# Tuning a minibinder against a tol-pal system-associated acyl-CoA thioesterase

The target is the tol-pal system-associated acyl-CoA thioesterase from Burkholderiales genera incertae sedis.

Target sequence: MNPTAAPSAQPSCIAVFHWPVRVYWEDTDAGGIVYYANYLKFFERARTEWLRSLGLAQSELAAQAGLVFVVAEVHLRYAAPAKLDDVLQVQLRVSDIGTASLSVIQQAWRCDAQGCATQLLCEATVRVGCVSAAAMRPARMPKDVHERVIRWTAANASAS

Starting binder, the initial baseline: SPPRTSDGPELEVSMDFERKIMIVEVYLTESEFRRFERKVRERGIDLNASPDGRYEHRREGDFIYVRVLIRNFELRFRDLRLVHQLYQILFLQ

Structure prediction before any mutation:
């Protein structure tokens, strides 16, 4: 809270989760750019860390509720390549949440030397399904999981 | 028309893991398309080699729409290599 700010008709902010990724040599091809599919790994790591920040570990969900999250669909838009030694800010925001599914929008941004995100490299829309681990069929998301996602979205939207 | 948000090509890749369908799309200017076709030929890439793949292109306004459909995809070397070669052609010199 900034008590001296005058938060006039300030824009509503969308809750965004951030996760840093440095591009290592193993991530790149012989031409010096990141393999296109490695963005999927960067995005998945960010999703895993996001869920952990909500107190949700995949192994605990499977052990206690018999449920797993699986990726059902991904749409990726590549605008520019990431290169060796780039530092990326991987972003995640929730675009939709249903009873058995969750959709997120994720972006990978190149950061400058000051750590500021300056260039969008890749954007993804990811639909994640909640399924029973035993049958691999759609299953209702536990209510407390659903509520944690909603609370995170509401609590982390910034008015300032 | 929304074919691109920038001056350069933007490669779009859609993956449906339930249906195992991958769609690779890009809008290219005429000169970009000629370069694309040349690079594909130089690398010996056959965009229709897979019985499950389909390559098409058509003019849409000032752009050439390019589409590669891959059915029954798996995230294994062959599928990863094809898409990455297209990515390289669009983003490397």
């Amino acid at each position: 809270m900034n008590p001296t700010a005058a938060p006039s008709a300030q824009p509503s902010c969308i809750a965004v989760f951030h996760w840093p990724v440095r591009v290592y040599w193993e991530d790149t091809d012989a031409g010096g750019i990141v393999y296109y599919a490695n963005y999927l790994k960067f995005f998945e790591r960010a999703r895993t860390e996001w869920l952990r920040s909500l107190g949700l570990a995949q192994s605990e969900l499977a052990a206690q509720a018999g449920l797993v999250f699986v990726v059902a669909e991904v749409h990726l838009r590549y605008a520019a390549p990431a290169k060796l030694d780039d530092v990326l800010q991987v972003q995640l925001r929730v675009s939709d949440i249903g009873t058995a599914s969750l959709s997120v929008i994720q972006q990978a941004w190149r950061c400058d030397a000051q750590g500021c995100a300056t260039q969008l490299l890749c954007e993804a829309t990811v639909r994640v399904g909640c399924v029973s681990a035993a049958a691999m069929r759609p299953a209702r998301m536990p209510k407390d999981v659903h509520e944690r996602v909603i609370r995170w979205t509401a609590a982390n939207a910034s008015a300032s | 028309s929304p074919p691109r948000t920038s001056d350069g090509p933007e490669l779009e890749v859609s993956m449906d893991f339930e249906r195992k369908i991958m769609i690779v799309e890009v809008y290219l200017t005429e000169s970009e398309f000629r370069r694309f076709e040349r690079k594909v030929r130089e690398r010996g890439i056959d965009l229709n080699a897979s019985p499950d793949g389909r390559y098409e292109h058509r003019r849409e306004g000032d752009f050439i729409y390019v589409r590669v459909l891959i059915r029954n995809f798996e995230l294994r070397f062959r599928d990863l290599r094809l898409v990455h070669q297209l990515y390289q052609i669009l983003f490397l010199q």

All structures here are computed, and every effect comes from comparing predicted interfaces, with nothing measured.

## The binder's first strand and second helix

The first design has leucine in place of Pro9 and tyrosine in place of Phe17 in the binder's loops, with leucine for Asp79 and threonine for Gln88 in its second helix; predicted affinity falls. The binder docks differently, its new leucines packing on target Tyr36, Leu40 and Val74. Tyr17 gives up a backbone hydrogen bond to target Ala72 and moves toward Val70 and Met136, while Thr88 loses the hydrogen bond to target Asp29. The added packing apparently cannot compensate.

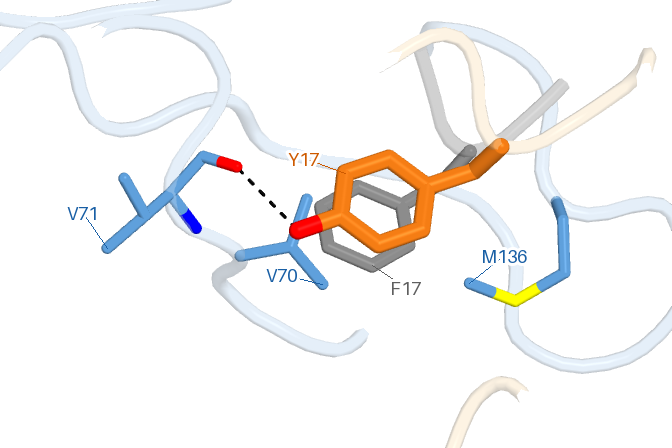
Tyrosine (orange) in place of Phe17 (gray) near target Val70, Val71 and Met136 (blue), with the old binder laid onto the new pose. Dashes in these pictures mark polar contacts in a single prediction; the text counts only contacts that most of the models share.

With lysine in place of loop residue Arg19 and phenylalanine in place of helix residue Val83, predicted binding is impaired. Position 19 has no steady contact either way, and Phe83 packs on target Tyr36 as valine does. Binder Thr5 and Glu10 lose contacts around target Arg77, so perhaps the larger ring disturbs the seating.

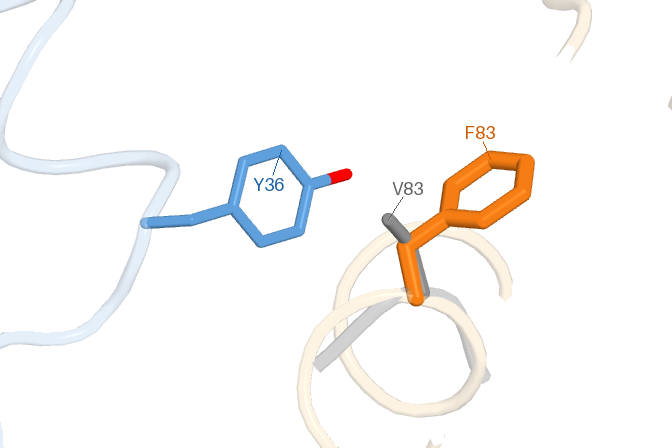
Phenylalanine in place of Val83, with target Tyr36.

Lysine in place of loop residue Gly8, modeled with arginine in place of Gln88, appears to leave binding unaffected. Lys8 makes no lasting contact. Arg88 turns the hydrogen bond with target Asp29 into a salt bridge, while binder Thr5 lets go of target Arg77. The baseline stays.

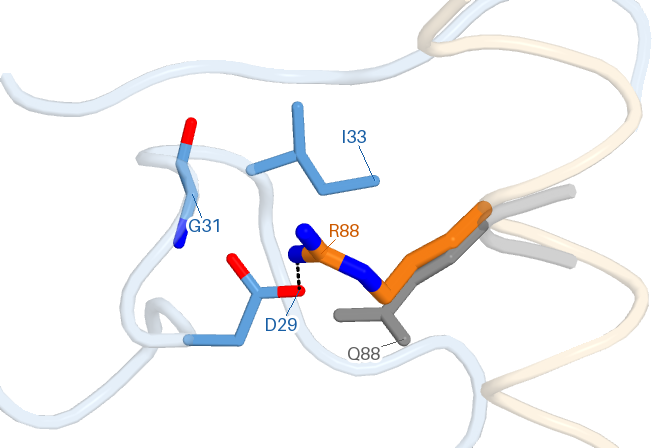
Arginine in place of Gln88, with target Asp29, Gly31 and Ile33.

The predicted outcome of serine in place of Met15 and asparagine in place of Asp16, both in the binder's first strand, is a loss of binding. Asn16 replaces a like-charge approach to target Glu73 with a hydrogen bond, which should help. Ser15 keeps the backbone bond to target Val74 but no longer covers Leu40, and that hydrophobic contact probably matters more.

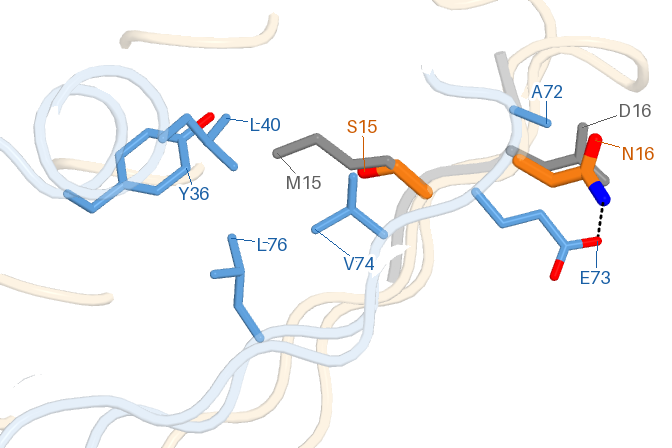
Serine for Met15 and asparagine for Asp16, with target Leu40, Glu73 and Val74.

The next design puts alanine in place of Leu11, glutamine for Glu12 and aspartate for Ser14 along the strand, and glutamate for Leu80 on the helix; computed affinity decreases. Ala11 and Glu80 still touch target Tyr78 and Tyr36, respectively, and Asp14 takes over the hydrogen bond to target His75. But Gln12 and binder Glu10 stop packing on target Arg77, suggesting that it benefits from acidic neighbors.

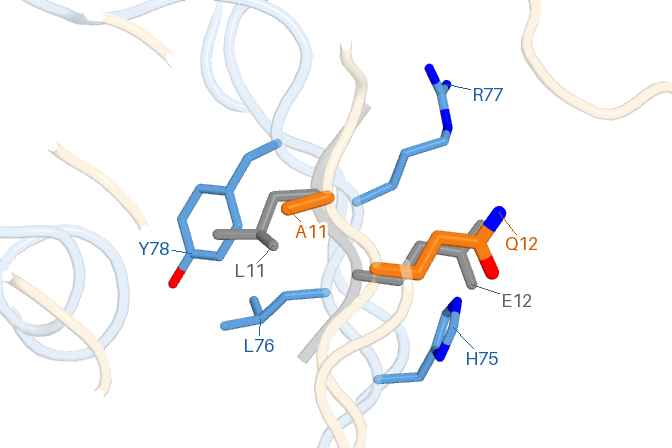
Glutamine for Glu12 and alanine for Leu11, with target His75, Arg77 and Tyr78.

Under methionine in place of Glu10, just before the strand, asparagine for Leu11, tyrosine for Glu12 and aspartate for helix residue Tyr87, predicted binding is badly impaired. The salt bridge to target Arg77 and hydrogen bond to His75 disappear. Tyr87 lies among target Ile33, Tyr36, Tyr78 and Pro81, a largely nonpolar pocket ill suited to a carboxylate. Asp87 reaches only target Tyr35, and the pose shifts.

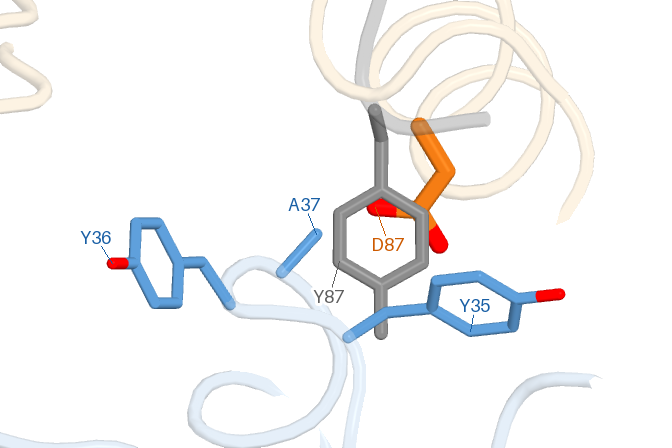
Aspartate in place of Tyr87 near target Tyr35, Tyr36 and Ala37, with the old binder laid onto the new pose.

Modeling leucine in place of Ser14, tryptophan for Phe17, tyrosine for Val83 and leucine for helix residue His84 appears to weaken binding greatly. Leu14 and Trp17 add packing along the target's strand, and Tyr83 stays on target Tyr36. Leucine, however, cannot make His84's hydrogen bonds to target Asp29 and the Tyr36 backbone. Binder Glu10 also loses its salt bridge, so polar losses are the likely cost.

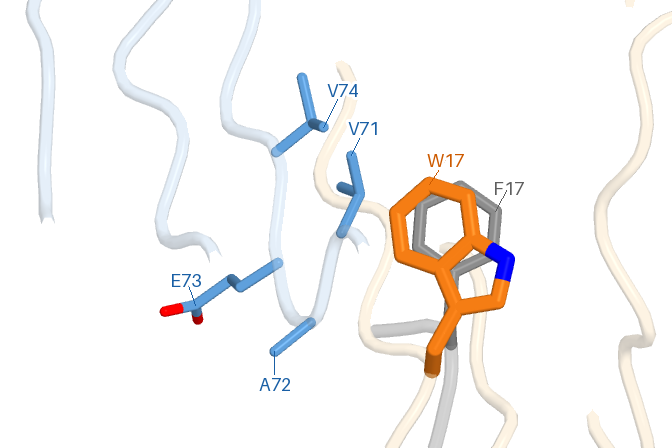
Tryptophan in place of Phe17, with target Val71 through Val74.

## The helix against target Tyr36 and Asp29

The predicted outcome of histidine in place of Leu80 and arginine in place of Gln88 is a gain in binding. His80 keeps leucine's packing on target Tyr36 and adds a hydrogen bond to it, while Arg88 forms the salt bridge with target Asp29. Since the earlier design with Arg88 only broke even, histidine is the likelier contributor, though it is never tested alone. Both are carried into the new baseline.

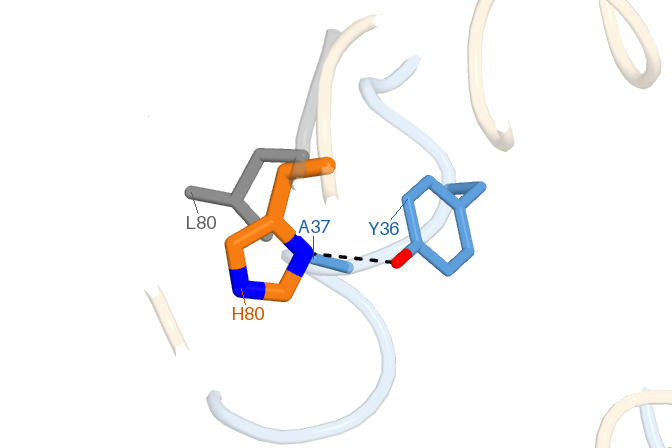
Histidine in place of Leu80, with target Tyr36 and Ala37.

Take lysine in place of Glu10, arginine for Glu12, phenylalanine for strand residue Val13 and methionine for His84; predicted affinity drops steeply. Both new positive charges all but withdraw from the region around target Arg77, as repulsion would suggest. Met84 loses the histidine's hydrogen bonds. Phe13 packs more widely, on target Tyr36, Leu76 and Tyr78, without rescuing the design.

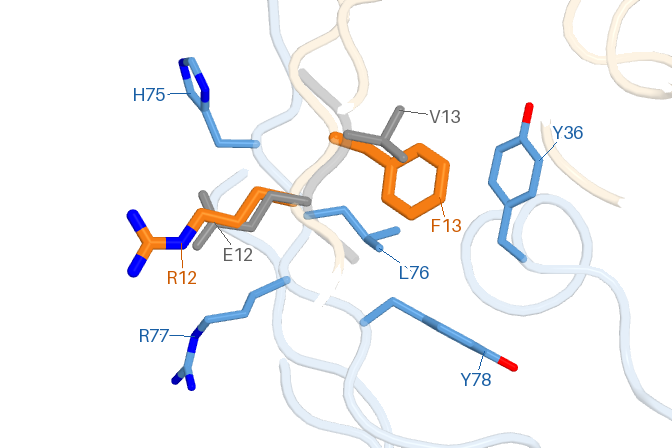
Phenylalanine for Val13 and arginine for Glu12, with target Tyr36, Arg77 and Tyr78.

With threonine in place of Val13, serine for Met15, glycine for Tyr87 and tryptophan for helix residue Phe91, predicted binding is severely impaired. The model cannot place this binder reliably, so there are no new contacts to read. Stripping hydrophobic surface from strand and helix together is a plausible cause.

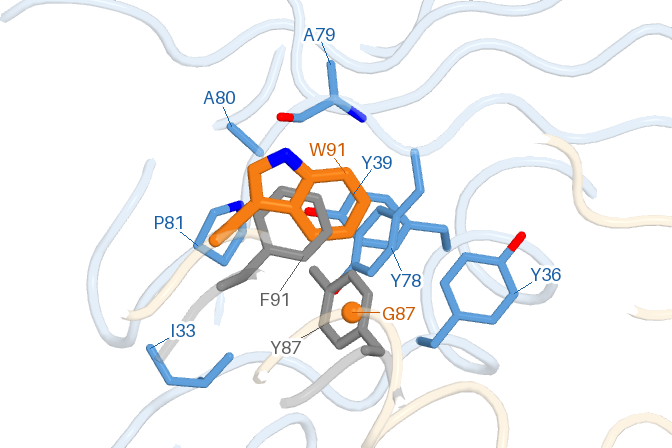
Tryptophan for Phe91 and glycine for Tyr87, with target Ile33, Tyr36, Tyr78 and Pro81.

Tryptophan in place of Glu10, modeled with asparagine in place of His84, appears to impair binding. Asn84 reproduces the histidine's contacts, hydrogen bonds included. Trp10 packs on target Arg77 and Ala79 but cannot form a salt bridge. That loss is the visible suspect, though binder Glu12 picks up a bridge to the same arginine, so the explanation is incomplete.

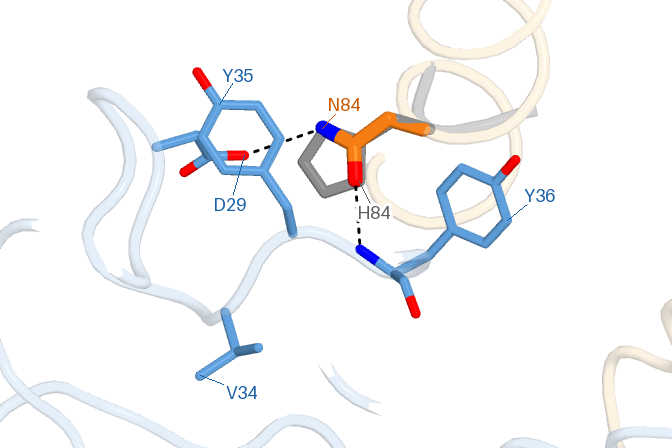
Asparagine in place of His84, with target Asp29, Tyr35 and Tyr36.

## The binder's C-terminal end

The predicted outcome of methionine in place of loop residue Glu18, lysine for Arg88, and arginine for both Phe91 and the following loop residue Leu92 is weaker binding. Position 18 is peripheral, and Lys88 keeps the bridge to target Asp29. Phe91 lies across target Tyr78 through Pro81, whereas Arg91 keeps only the proline, and Arg92 abandons target Gly31 and Ile33. This patch seems to prefer nonpolar cover.

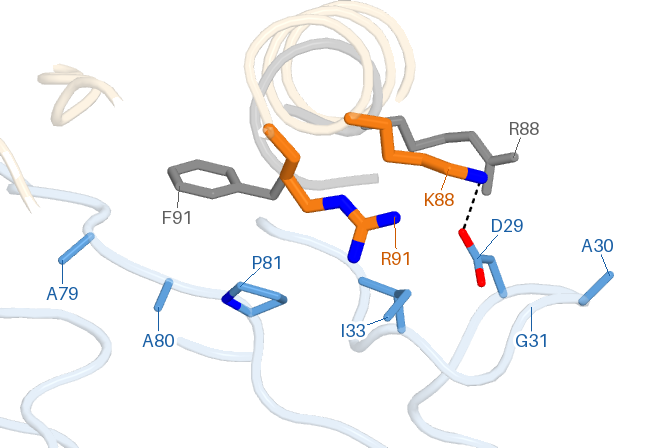
Arginine for Phe91 and lysine for Arg88, with target Asp29, Ile33 and Pro81.

Another design has aspartate in place of Glu10, leucine for Val83, glutamine for Phe91 and phenylalanine for Leu92; computed affinity is much lower. Asp10 and Leu83 preserve their predecessors' contacts. Gln91 only grazes target Ala80 and Pro81, and Phe92 finds no stable partner, again implicating this patch. Binder His80 also loses its hydrogen bond to target Tyr36.

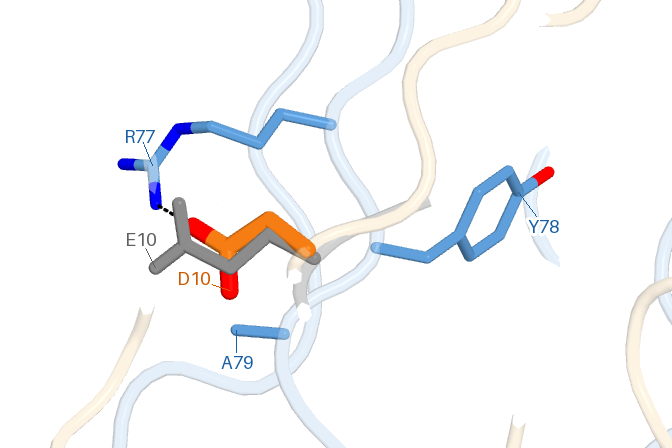
Aspartate in place of Glu10, with target Arg77, Tyr78 and Ala79.

## Along the target's strand

Under arginine in place of Glu12 and histidine in place of Phe17, predicted binding is impaired. Arg12 leaves target His75 and Arg77, consistent with charge repulsion. The more polar His17 merely brushes target Val71, losing phenylalanine's packing and the backbone bond to target Ala72. Either could account for the result.

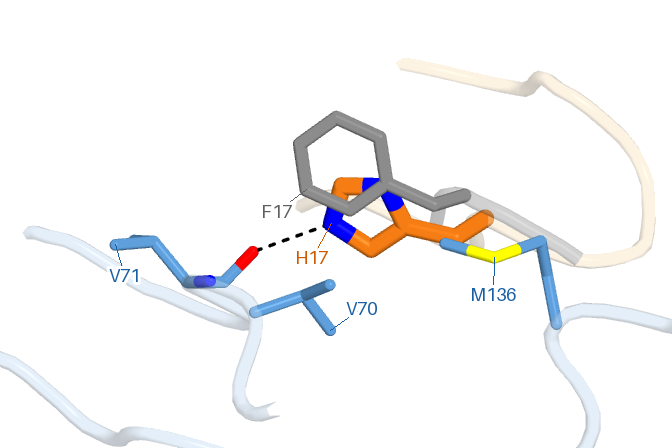
Histidine in place of Phe17 near target Val70, Val71 and Met136, with the old binder laid onto the new pose.

Aspartate in place of Glu12, modeled with asparagine in place of Ser14, appears to leave binding much as it is. Asp12 keeps the hydrogen bond to target His75 and forms a salt bridge with Arg77, while Asn14 trades serine's hydrogen bond to that histidine for packing. A shorter acid seems acceptable here, but the baseline stands.

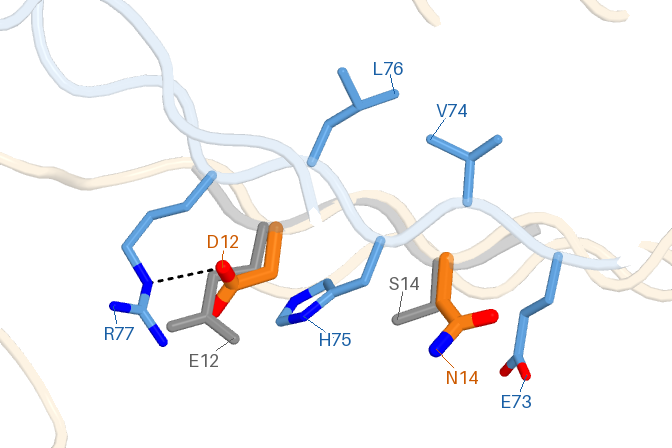
Aspartate for Glu12 and asparagine for Ser14, with target His75 and Arg77.

The predicted outcome of threonine in place of both Leu11 and Tyr87, phenylalanine for Val13 and tyrosine for Phe17 is a large loss of binding. The strand's backbone bonds survive, though Thr11 stops packing on target Tyr78. Thr87 touches only that tyrosine, leaving the pocket largely empty, and binder His80 and His84 lose hydrogen bonds to target Tyr36. Tyr87 may therefore help seat the whole helix.

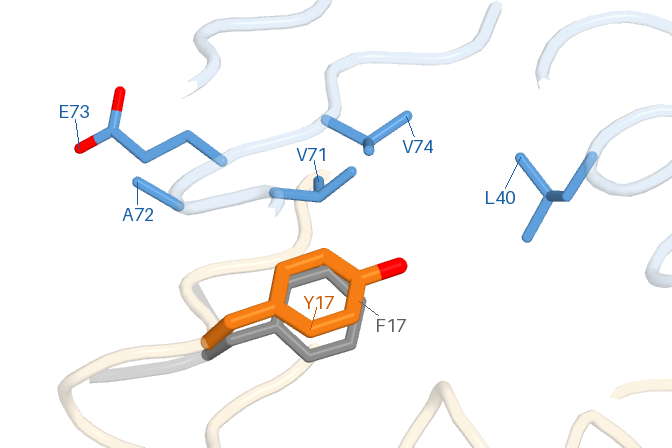
Tyrosine in place of Phe17, with target Val71, Ala72 and Val74.

## The helix face and outlying loops

Consider methionine in place of Phe17, phenylalanine for His84, arginine for Tyr87 and glutamate for Arg88; predicted affinity falls sharply. Met17 keeps the old contacts, but Phe84 loses the hydrogen bonds, and Glu88 disengages from the like-charged target Asp29. Arg87 bridges to that aspartate instead, leaving target Tyr36, Tyr78 and Pro81. The new salt bridge seems a poor exchange for aromatic packing.

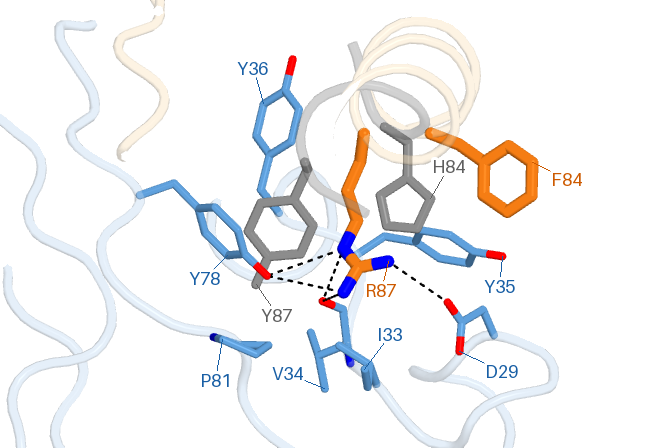
Arginine for Tyr87 and phenylalanine for His84, with target Asp29, Ile33, Tyr35 and Tyr78.

With alanine in place of Ser6, lysine for Gly8 and serine for Arg76, all in loops, and proline for Phe77 at the start of the helix, predicted binding is improved. None steadily touches the target before or after, and the only gain is binder Val13 packing on target Leu76. Proline can suit a helix's first turn, but the contacts do not explain the result. All four substitutions are kept.

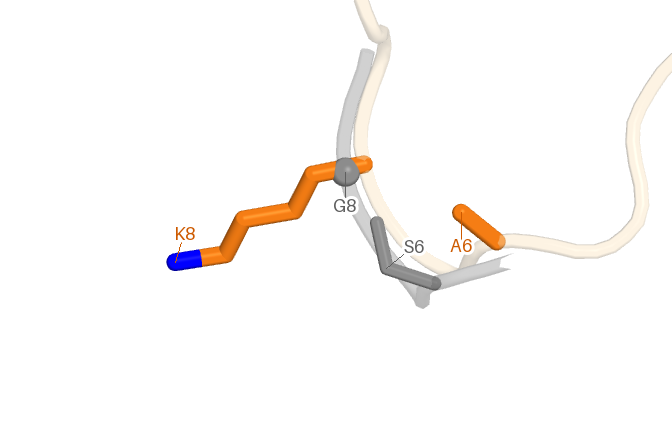
Alanine for Ser6 and lysine for Gly8, with no target residue close enough to draw.

## What the target asks of a binder

The best design combines Ala6, Lys8, Ser76, Pro77, His80 and Arg88. It has a confidently modeled interface and is predicted to bind far better than the start.

Final sequence: SPPRTADKPELEVSMDFERKIMIVEVYLTESEFRRFERKVRERGIDLNASPDGRYEHRREGDFIYVRVLIRNFELSPRDHRLVHQLYRILFLQ

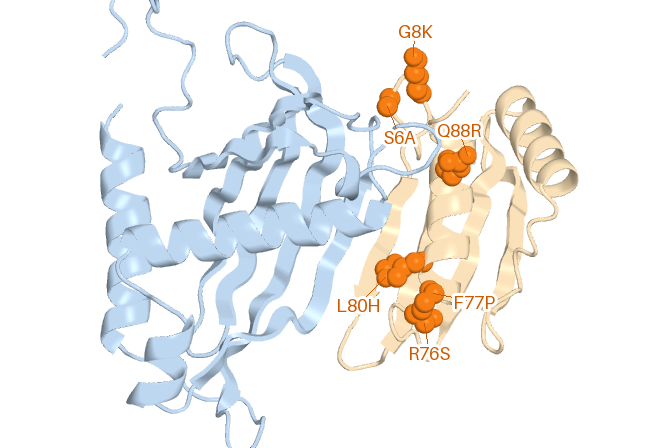
The final complex, with the target pale blue, the binder pale orange and side chains that differ from the start as orange spheres.

Because substitutions come in groups, these preferences are inferences. The predictions favor a binder strand whose backbone, at positions 11, 13, 15 and 17, pairs with target Tyr78, Leu76, Val74 and Ala72. Nonpolar side chains suit those positions, notably Met15 over target Leu40 and Phe17 on target Val71. Binder positions 10 and 12 are best kept acidic, facing target Arg77 and His75.

On the binder's helix, the predictions favor histidine at 80 against target Tyr36, a modest valine at 83, and histidine at 84 to hydrogen-bond with target Asp29 and the Tyr36 backbone. Arginine suits position 88 opposite that aspartate. Binder Tyr87, Phe91 and Leu92 supply the hydrophobic cover for target Ile33 and Tyr78 through Pro81.

The modeled results argue against positive charge at binder positions 10 and 12, an acid at 88, nonpolar residues at 84, and small or charged replacements for Tyr87 or Phe91. Extra bulk elsewhere does not appear to repay those losses.